Interviewer: What chemical problem does this site pose?

Designer: It is a mostly helical face crowded with charge. Acidic and basic side chains sit close together, with small greasy patches between them. A binder has to match each charge with its opposite and still find something to pack on. The target is the flagellar protein FliS from Sporosarcina, and the binder is an antibody Fv, with a heavy chain (HC) and a light chain (LC).

Interviewer: Here are the sequences, with residues counted straight along each chain.
Target, FliS: MDVKKAAERYQQTNYATLSTIEYVLLLLNECLRYVDIAETAIRTEHKEELYEYISKTQHLLFELMAATNTQLEEGKRLSSFYAYLNQCLVGVRLNKEPEILEMVTQHFVDLIESWEVAKQKGRIEKYTTPWI
Starting Fv: VH: EVQLQESGPSLVKPSQTLSLTCSVTGDSRRRRRWSWIRKFPGNKLEYMGYISVGGITYYHPSLKSRISITRDTSKNQHYLQLSSVTTEDTATYYCANRDFDYWGEGTLVTVSA VL: DIVLTQSPATLSVTPGDSVSLSCRASQSRNLDHHWYQQKSHESPRLLIKYAKFLESGIPSRFSGSGSGTDFTLSINSVETEDFGMYFCQQWNDSLVTFGGGTKLEIK

Backbone model:
């Protein structure tokens, strides 16, 4: 599943403000941080931190779904991808499989990359079209 | 295992541009962002900036007018350019990954006439 | 901007002593805290991630603690290979800062 393409298609059909893009990036970067802490907790056998940071990541995934415009078909697909990542985290909680966390981490990286490009385009447009 | 190696000239004249290469080998599942750090004489570390997998850069404000970080993903390399160097830019330069758990060996760059 | 102040600047000890190195942040923010060791002519080595998680291959005599603005690296029974520089660091996706370092040296 190519999350980067899904996010790009959503961005093309959903006209988001720069502040909305920055909010999504804030949530995604927190997701990435929490998943990294969870992966560290698996490696160091810290079960309580693992469960805590998986739960924190799942809460942020629900926030990302809530911020996604599902009136758009591409928004439905992106929201379904967030739900898929949540399902992966349920599996990690049950089976403590670090390979699944590594896969989830890579998906968050790909999402952040896509939204960072959108942020740069928004900053360039705002900078080059000053009027009121 | 991820390995990083810095390369470039060890001596640069004042006012010239310092150019360094970071070469990355091995399977890195954590290589989302590649950073440059330098260590001055006197053991002070300074974070210089990063380039993300998507090519987005961040530069420390004190270096913003002089620094450029670029990459070539086909070669797994990232590049540091620091223009208009002075003797105060003499330092050991390191590249590192996002989580700073992998560092290059470092390369000493001396700026002198 | 966050300033990390490490103290003491130099700590002279005899092997076998137990020591604590301090790192104080100028303010508390949503930044992660980490500790590095750097010996002469070597690259920094990550010791402790997220204030308290000991990295693989690091001896159990090292430990980390702290929260908010005050963080501590402890070494229980210093060994001769432990002498060198120690740096604290805080970072997130938009900010990276290092402390000034503590030199651990033989008395």
């Amino acid at each position: 599943m190519d999350v980067k393409k899904a996010a790009e298609r959503y961005q093309q059909t959903n006209y988001a403000t720069l502040s909305t893009i920055e909010y999504v990036l804030l949530l995604l970067n927190e997701c990435l941080r929490y998943v990294d802490i969870a992966e560290t907790a698996i490696r160091t056998e810290h079960k309580e931190e693992l469960y805590e940071y998986i739960s924190k990541t799942q809460h942020l995934l629900f926030e990302l779904m809530a911020a996604t415009n599902t009136q758009l078909e591409e928004g439905k697909r992106l929201s379904s991808f967030y739900a898929y990542l949540n399902q992966c985290l349920v599996g990690v909680r049950l089976n403590k499989e670090p390979e699944i966390l590594e896969m989830v981490t890579q998906h968050f990286v790909d999402l952040i990359e896509s939204w960072e490009v959108a942020k740069q385009k928004g900053r360039i447009e705002k900078y080059t079209t000053p009027w009121i | 295992e991820v390995q990083l190696q810095e390369s470039g000239p060890s001596l640069v004249k004042p006012s010239q541009t310092l150019s360094l290469t970071c070469s990355v080998t091995g399977d890195s599942r954590r290589r989302r962002r590649w950073s440059w750090i330098r260590k001055f004489p006197g053991n002070k570390l300074e974070y210089m900036g990063y380039i993300s997998v998507g090519g987005i850069t961040y530069y420390h404000p004190s270096l913003k007018s002089r620094i450029s970080i670029t990459r070539d993903t086909s070669k797994n390399q990232h590049y540091l350019q620091l223009s208009s160097v002075t003797t105060e830019d003499t330092a050991t330069y390191y590249c590192a990954n996002r989580d700073f758990d992998y560092w290059g060996e470092g390369t000493l760059v001396t700026v002198s006439a | 901007d966050i300033v990390l102040t490490q103290s003491p600047a130099t700590l002279s000890v005899t092997p076998g002593d137990s020591v604590s190195l301090s790192c104080r942040a100028s303010q508390s923010r949503n930044l992660d805290h980490h500790w590095y060791q750097q010996k002469s002519h070597e690259s920094p080595r990550l010791l402790i991630k997220y204030a308290k998680f000991l990295e693989s291959g690091i001896p159990s005599r090292f430990s980390g603690s702290g929260s908010g603005t005050d963080f501590t690296l402890s070494i229980n029974s210093v060994e001769t290979e432990d002498f060198g520089m120690y740096f604290c660091q805080q970072w997130n996706d938009s900010l990276v800062t290092f402390g000034g370092g503590t030199k651990l040296e033989i008395k």

Designer: One caution first: every structure, contact and ranking here is calculated by a model judging predicted interfaces, and nothing has been measured.

Interviewer: The first mutant carries LC E55Q, in CDR-L2. How does it fare?

Designer: It scores level with the starting design, which stays the working design. E55 forms a salt bridge with target R43; Q55 has no charge and only grazes target T40. That bridge probably contributes little overall.

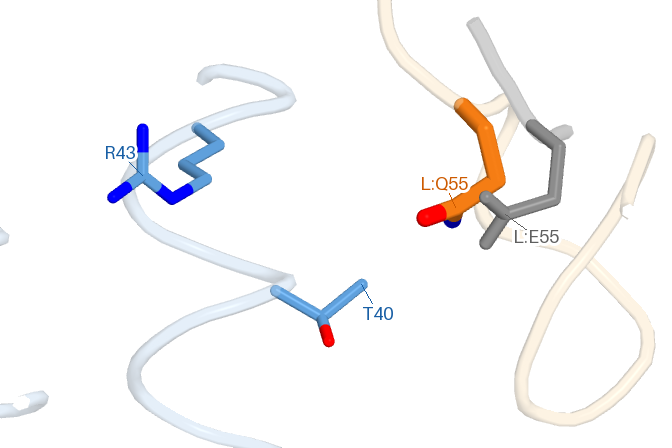
LC E55Q, with the old side chain in gray, the new one in orange and target residues T40 and R43 in blue. These views use one predicted model apiece and draw its polar contacts as dashes; some don't hold up in repeat predictions, and the text doesn't count them.

Interviewer: Next is LC K49L, a framework position beside CDR-L2.

Designer: This mutant scores below the working design, so K49 stays. The lysine pairs with target D36, though it also sits near the like-charged R43. Leucine can't form a salt bridge, which probably costs more than the relief from R43 returns. The model gives no trustworthy placement for L49.

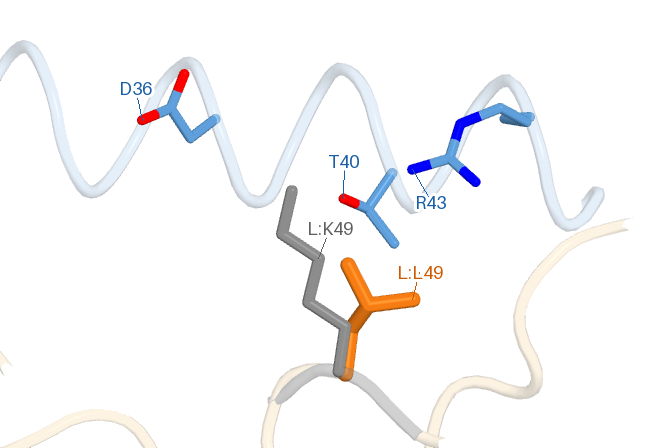
LC K49L beside target residues D36, T40 and R43.

Interviewer: On the heavy chain, what about R29Q in CDR-H1?

Designer: It ranks lower, and the swap is dropped. R29 packs against target E102 and forms a salt bridge with it. Glutamine is polar but uncharged, so losing that attraction is the likely reason. Its own position isn't predicted reliably.

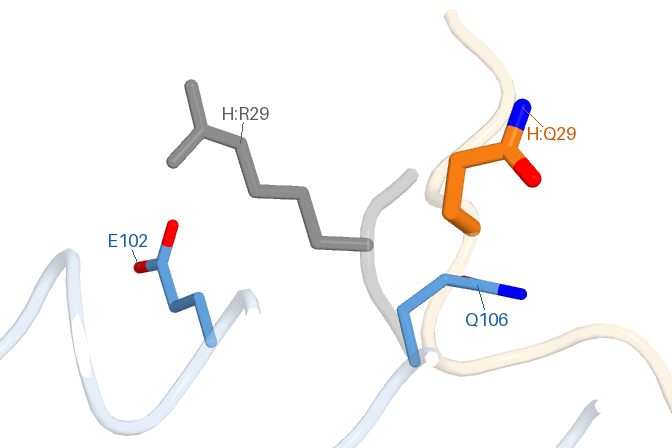
HC R29Q beside target residues E102 and Q106.

Interviewer: LC F53S, in CDR-L2?

Designer: The modelled interaction gets weaker, and F53 stays. Its ring covers target T40, T44, H46 and E49. Serine is too small to fill that space, which may explain the drop, although the mutant's pose is uncertain.

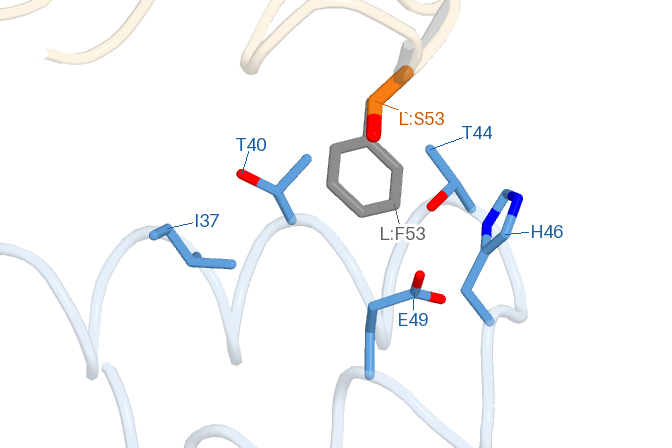
LC F53S, laid onto the earlier design's pose, with target residues I37, T40, T44, H46 and E49.

Interviewer: Now four swaps together: HC R32N, V53I and I56L, with LC Y50N.

Designer: The mutant ranks worse, and none is kept. Before the swaps, R32 packs on target L32 and V109, V53 on E113, and I56 on E116 and Q120. LC Y50 packs on D36 and I37 and hydrogen-bonds to D36. Asparagine offers less surface than arginine or tyrosine, a possible cause, but the four can't be separated and the new contacts can't be read.

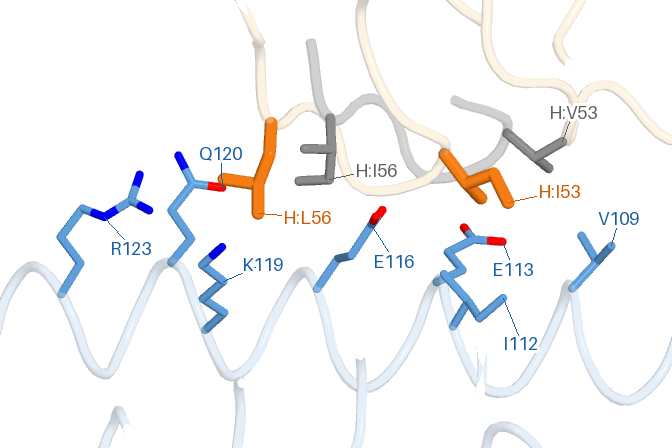
HC V53I and I56L beside target residues V109, I112, E113, E116, K119, Q120 and R123.

Interviewer: Two on the light chain: D32W in CDR-L1 and K52Y in CDR-L2.

Designer: This one also scores below the working design, which is unchanged. D32 forms a salt bridge with target R33, and K52 forms one with E49. Both replacements are uncharged, so both pairings are presumably lost. The result doesn't say which matters more, and neither new side chain is placed with confidence.

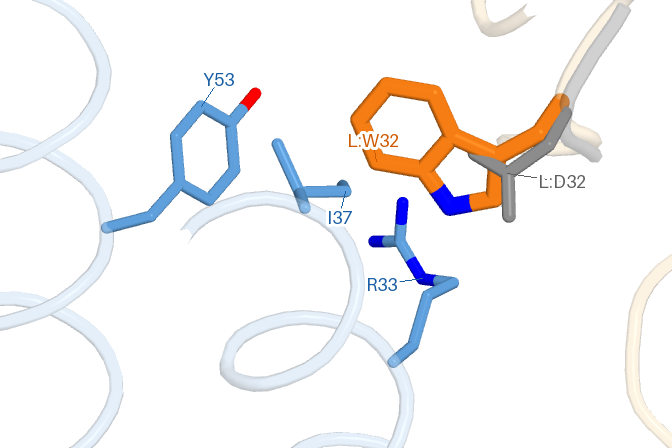
LC D32W, laid onto the earlier design's pose, with target residues R33, I37 and Y53.

Interviewer: Then HC D99Y in CDR-H3, paired with LC N92R in CDR-L3.

Designer: The mutant ranks far higher and becomes the working design, with both swaps carried forward. D99 sits near target D36, acid facing acid; Y99 packs on D36 instead. N92 has no steady contact, while R92 forms a salt bridge with target E30, despite R33 nearby. Removing a repulsion and adding an attraction plausibly explains the gain, but the pair's shares are unknown. The gain comes even though HC R29 loses its bridge to E102 and HC S52 its hydrogen bond to E116. The backbone of HC R30 picks up a hydrogen bond to Q106.

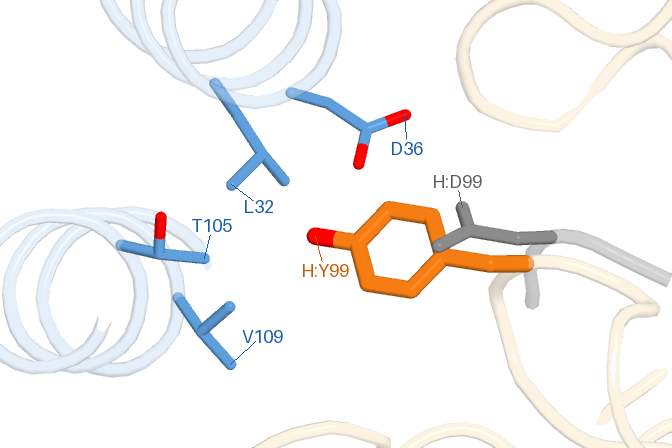
HC D99Y beside target residues L32, D36, T105 and V109.

Interviewer: On that new background, LC F53Q with LC D93T?

Designer: It ranks far below the working design, and both swaps are discarded. F53 packs on target T40, H46 and E49, and D93 on N29. Glutamine lacks the aromatic ring, which could account for much of the fall, but D93T came with it. The mutant's contacts aren't dependable.

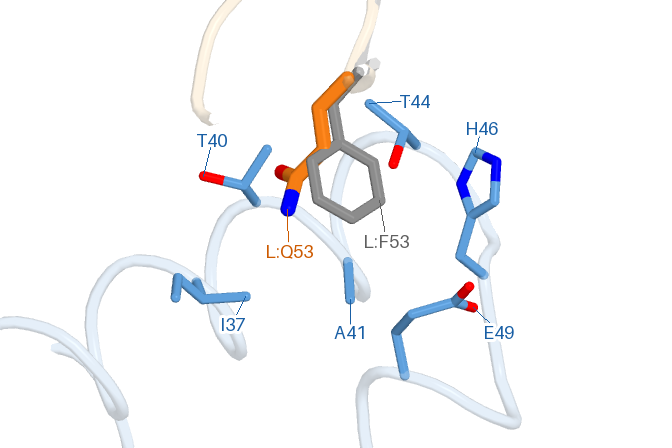
LC F53Q, laid onto the earlier design's pose, with target residues I37, T40, A41, T44, H46 and E49.

Interviewer: Another set of four: HC G54Y, and LC Y50N, F53K and D93Q.

Designer: The modelled interaction gets much weaker, so nothing is kept. HC G54 only brushes target E113. LC Y50 packs on D36 and I37 and hydrogen-bonds to D36, F53 covers T40, H46 and E49, and D93 rests on N29. Two aromatic rings go at once, a likely loss of packing, yet no single swap can be blamed. The new arrangement is unclear.

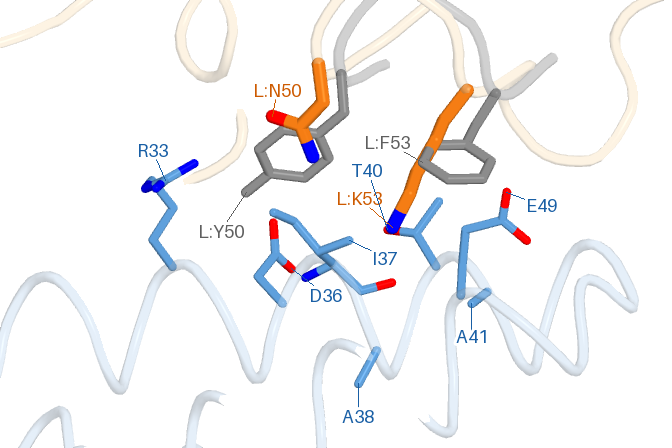
LC Y50N and F53K, laid onto the earlier design's pose, with target residues R33, D36, I37, A38, T40, A41 and E49.

Interviewer: LC L31V in CDR-L1, with LC D93S in CDR-L3?

Designer: There's essentially no change in rank, and the working design stands. L31 packs on target Y53 and D93 on N29; V31 and S93 hold no steady contact. Both contacts seem to be dispensable, at least when these swaps are made together.

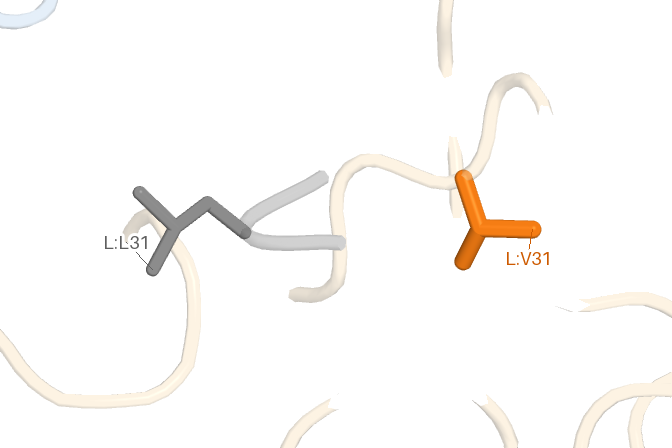
LC L31V, with the old binder laid onto the new pose and no target residue close enough to draw.

Interviewer: L31V returns, now with LC D32R and HC I56A and R98I.

Designer: That mutant scores far below, and all four are dropped. I56 packs on target E116 and V117, R98 lightly touches L32, V109 and E113, L31 packs on Y53, and D32 pairs with R33. D32R would set arginine against arginine, a probable repulsion, but the other swaps may contribute. No new contact is predicted reliably.

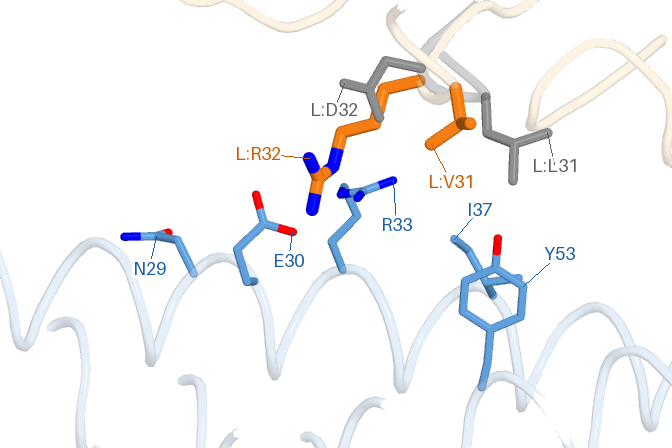
LC L31V and D32R, laid onto the earlier design's pose, with target residues N29, E30, R33, I37 and Y53.

Interviewer: And LC D32T alone?

Designer: It ranks far worse, and D32 remains. This time the effect belongs to one position. D32 forms a salt bridge with target R33, and threonine has no charge to replace it, the likeliest reason. T32 itself isn't confidently placed.

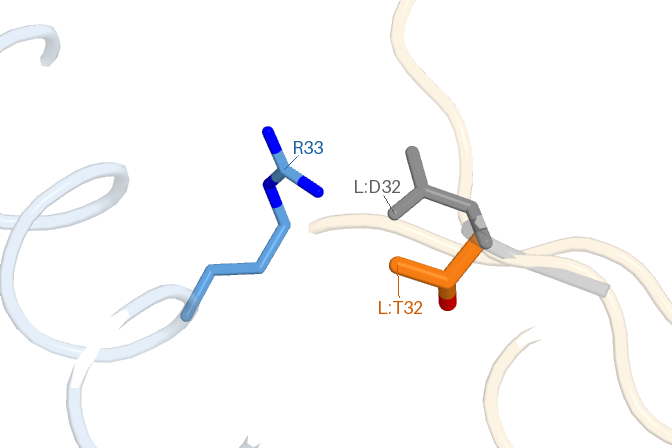
LC D32T, laid onto the earlier design's pose, with target residue R33.

Interviewer: HC R32N, by itself this time?

Designer: It ranks above the working design and replaces it, so N32 is carried forward. The contacts don't explain why: R32 has a salt bridge with target D110, and N32 has no steady contact. Perhaps holding that long, charged side chain in place costs more than the bridge returns.

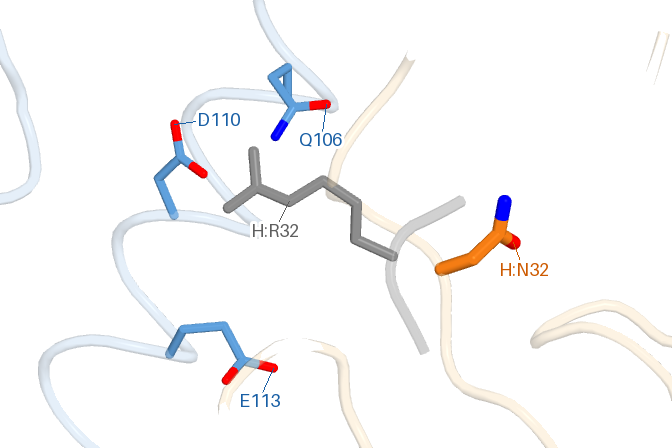
HC R32N beside target residues Q106, D110 and E113.

Interviewer: Four more: HC S52F and G54K in CDR-H2, HC Y99L, and LC S94K in CDR-L3.

Designer: The mutant scores higher and becomes the working design, with all four swaps kept. S52 hydrogen-bonds to target E113; F52 packs on V109, I112 and E113. K54 adds a salt bridge with E8 and packing on K4 and E113, and keeps the backbone hydrogen bond to E113 that G54 already had. LC K94, at a spot with no steady contact before, pairs with E116. There are costs: K54 lies near K4 and K94 near K119, L99 touches D36 less than Y99 did, and LC K49 and Y50 lose their polar links to D36. Greasy cover plus new charge pairs probably outweighs them, though the credit can't be divided.

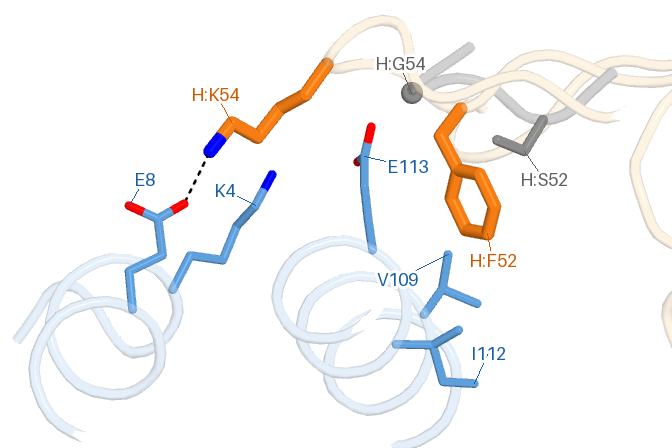
HC S52F and G54K beside target residues K4, E8, V109, I112 and E113.

Interviewer: HC N32F with HC I56N?

Designer: It ranks far lower, and neither is kept. N32 only grazes target Q106, whereas I56 packs on E113 and V117. Asparagine is a poor greasy partner for V117, a plausible cause, but N32F could also do harm. The pose is too uncertain to tell.

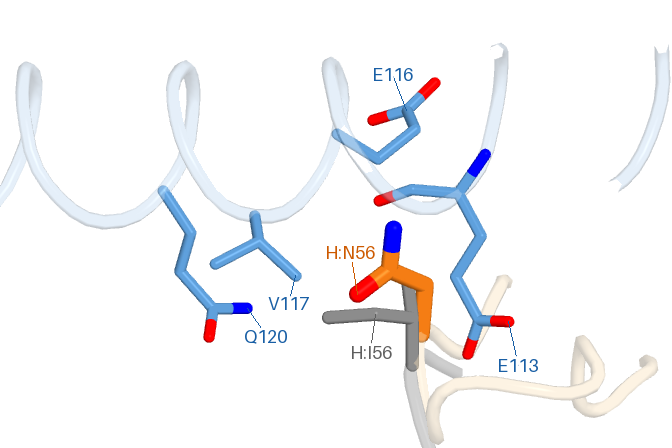
HC I56N, laid onto the earlier design's pose, with target residues E113, E116, V117 and Q120.

Interviewer: HC F52S and V53P, with LC Y50W and R92E?

Designer: The modelled interaction becomes far weaker, and the working design holds. F52 packs on target V109, I112 and E113, V53 brushes E113, and Y50 packs on D36, I37 and T40. R92 pairs with E30, where R92E would put acid against acid. That repulsion is a likely contributor, but the four swaps are inseparable and the mutant's contacts unreliable.

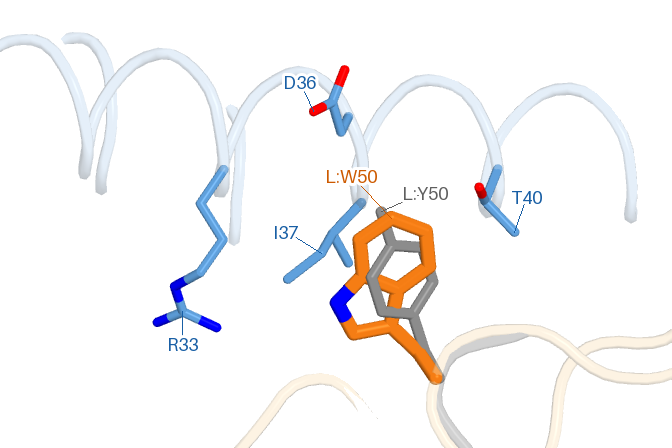
LC Y50W, laid onto the earlier design's pose, with target residues R33, D36, I37 and T40.

Interviewer: HC V53G, with LC R29I in CDR-L1?

Designer: It ranks worse, and both are dropped. Position 53 brushes target E113 before and after, and LC position 29 has no steady contact either way. The changes are nearby: K54 stops packing on E113, G55 loses its backbone hydrogen bond there, and R98 no longer packs on V109. LC K52 packing on E49 and an R92 backbone hydrogen bond to R33 don't make up for it. Glycine's flexibility may loosen the loop, but R29I isn't ruled out.

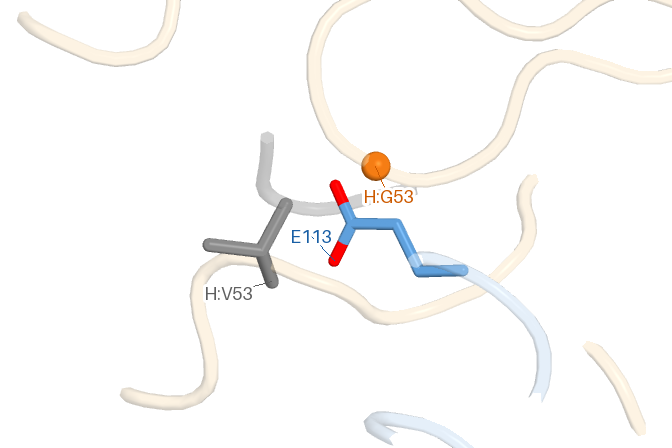
HC V53G beside target residue E113.

Interviewer: So which design ends up on top?

Designer: The one carrying HC R32N, S52F, G54K and Y99L with LC N92R and S94K. It ranks far above the start, and its predicted interface is confident.
Best-ranked Fv: VH: EVQLQESGPSLVKPSQTLSLTCSVTGDSRRRNRWSWIRKFPGNKLEYMGYIFVKGITYYHPSLKSRISITRDTSKNQHYLQLSSVTTEDTATYYCANRLFDYWGEGTLVTVSA VL: DIVLTQSPATLSVTPGDSVSLSCRASQSRNLDHHWYQQKSHESPRLLIKYAKFLESGIPSRFSGSGSGTDFTLSINSVETEDFGMYFCQQWRDKLVTFGGGTKLEIK

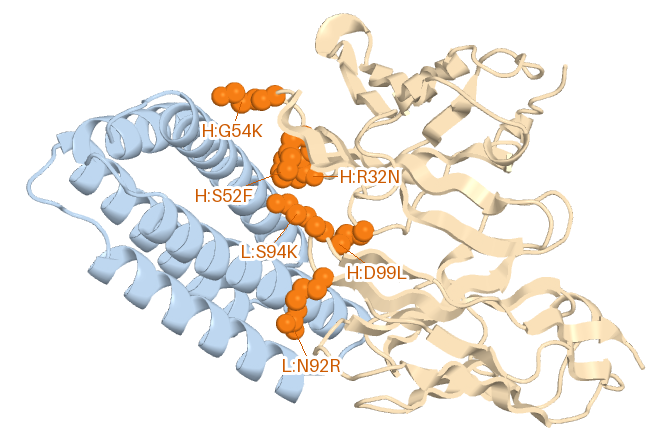
The whole final complex, with the target in pale blue, the binder in pale orange and the side chains that differ from the start as orange spheres.

Interviewer: What does this target want from a binder?

Designer: The predictions favor an acid at LC 32, facing target R33; threonine alone there is costly. They favor an aromatic ring at LC 53, over T40, T44, H46 and E49: serine alone ranks worse, and glutamine and lysine fail in company. Basic residues suit the acidic spots: LC K49 near D36, R92 at E30 and, less certainly, K52 at E49, K94 at E116 and HC K54 at E8.

On the heavy chain, a large greasy residue at 52 over V109 and I112 and isoleucine at 56 by V117 look favorable, though both were tested only alongside other swaps. The same doubt covers keeping LC Y50. HC 32 prefers asparagine to arginine, for reasons the contacts don't show. LC 55 tolerates losing its charge, and LC 31 and 93 tolerate small changes made together.

What to avoid is like charge without compensation, such as an acid at HC 99 near D36, and small or polar replacements where a side chain covers the surface. A contact alone is no guarantee of value: some vanish at no predicted cost.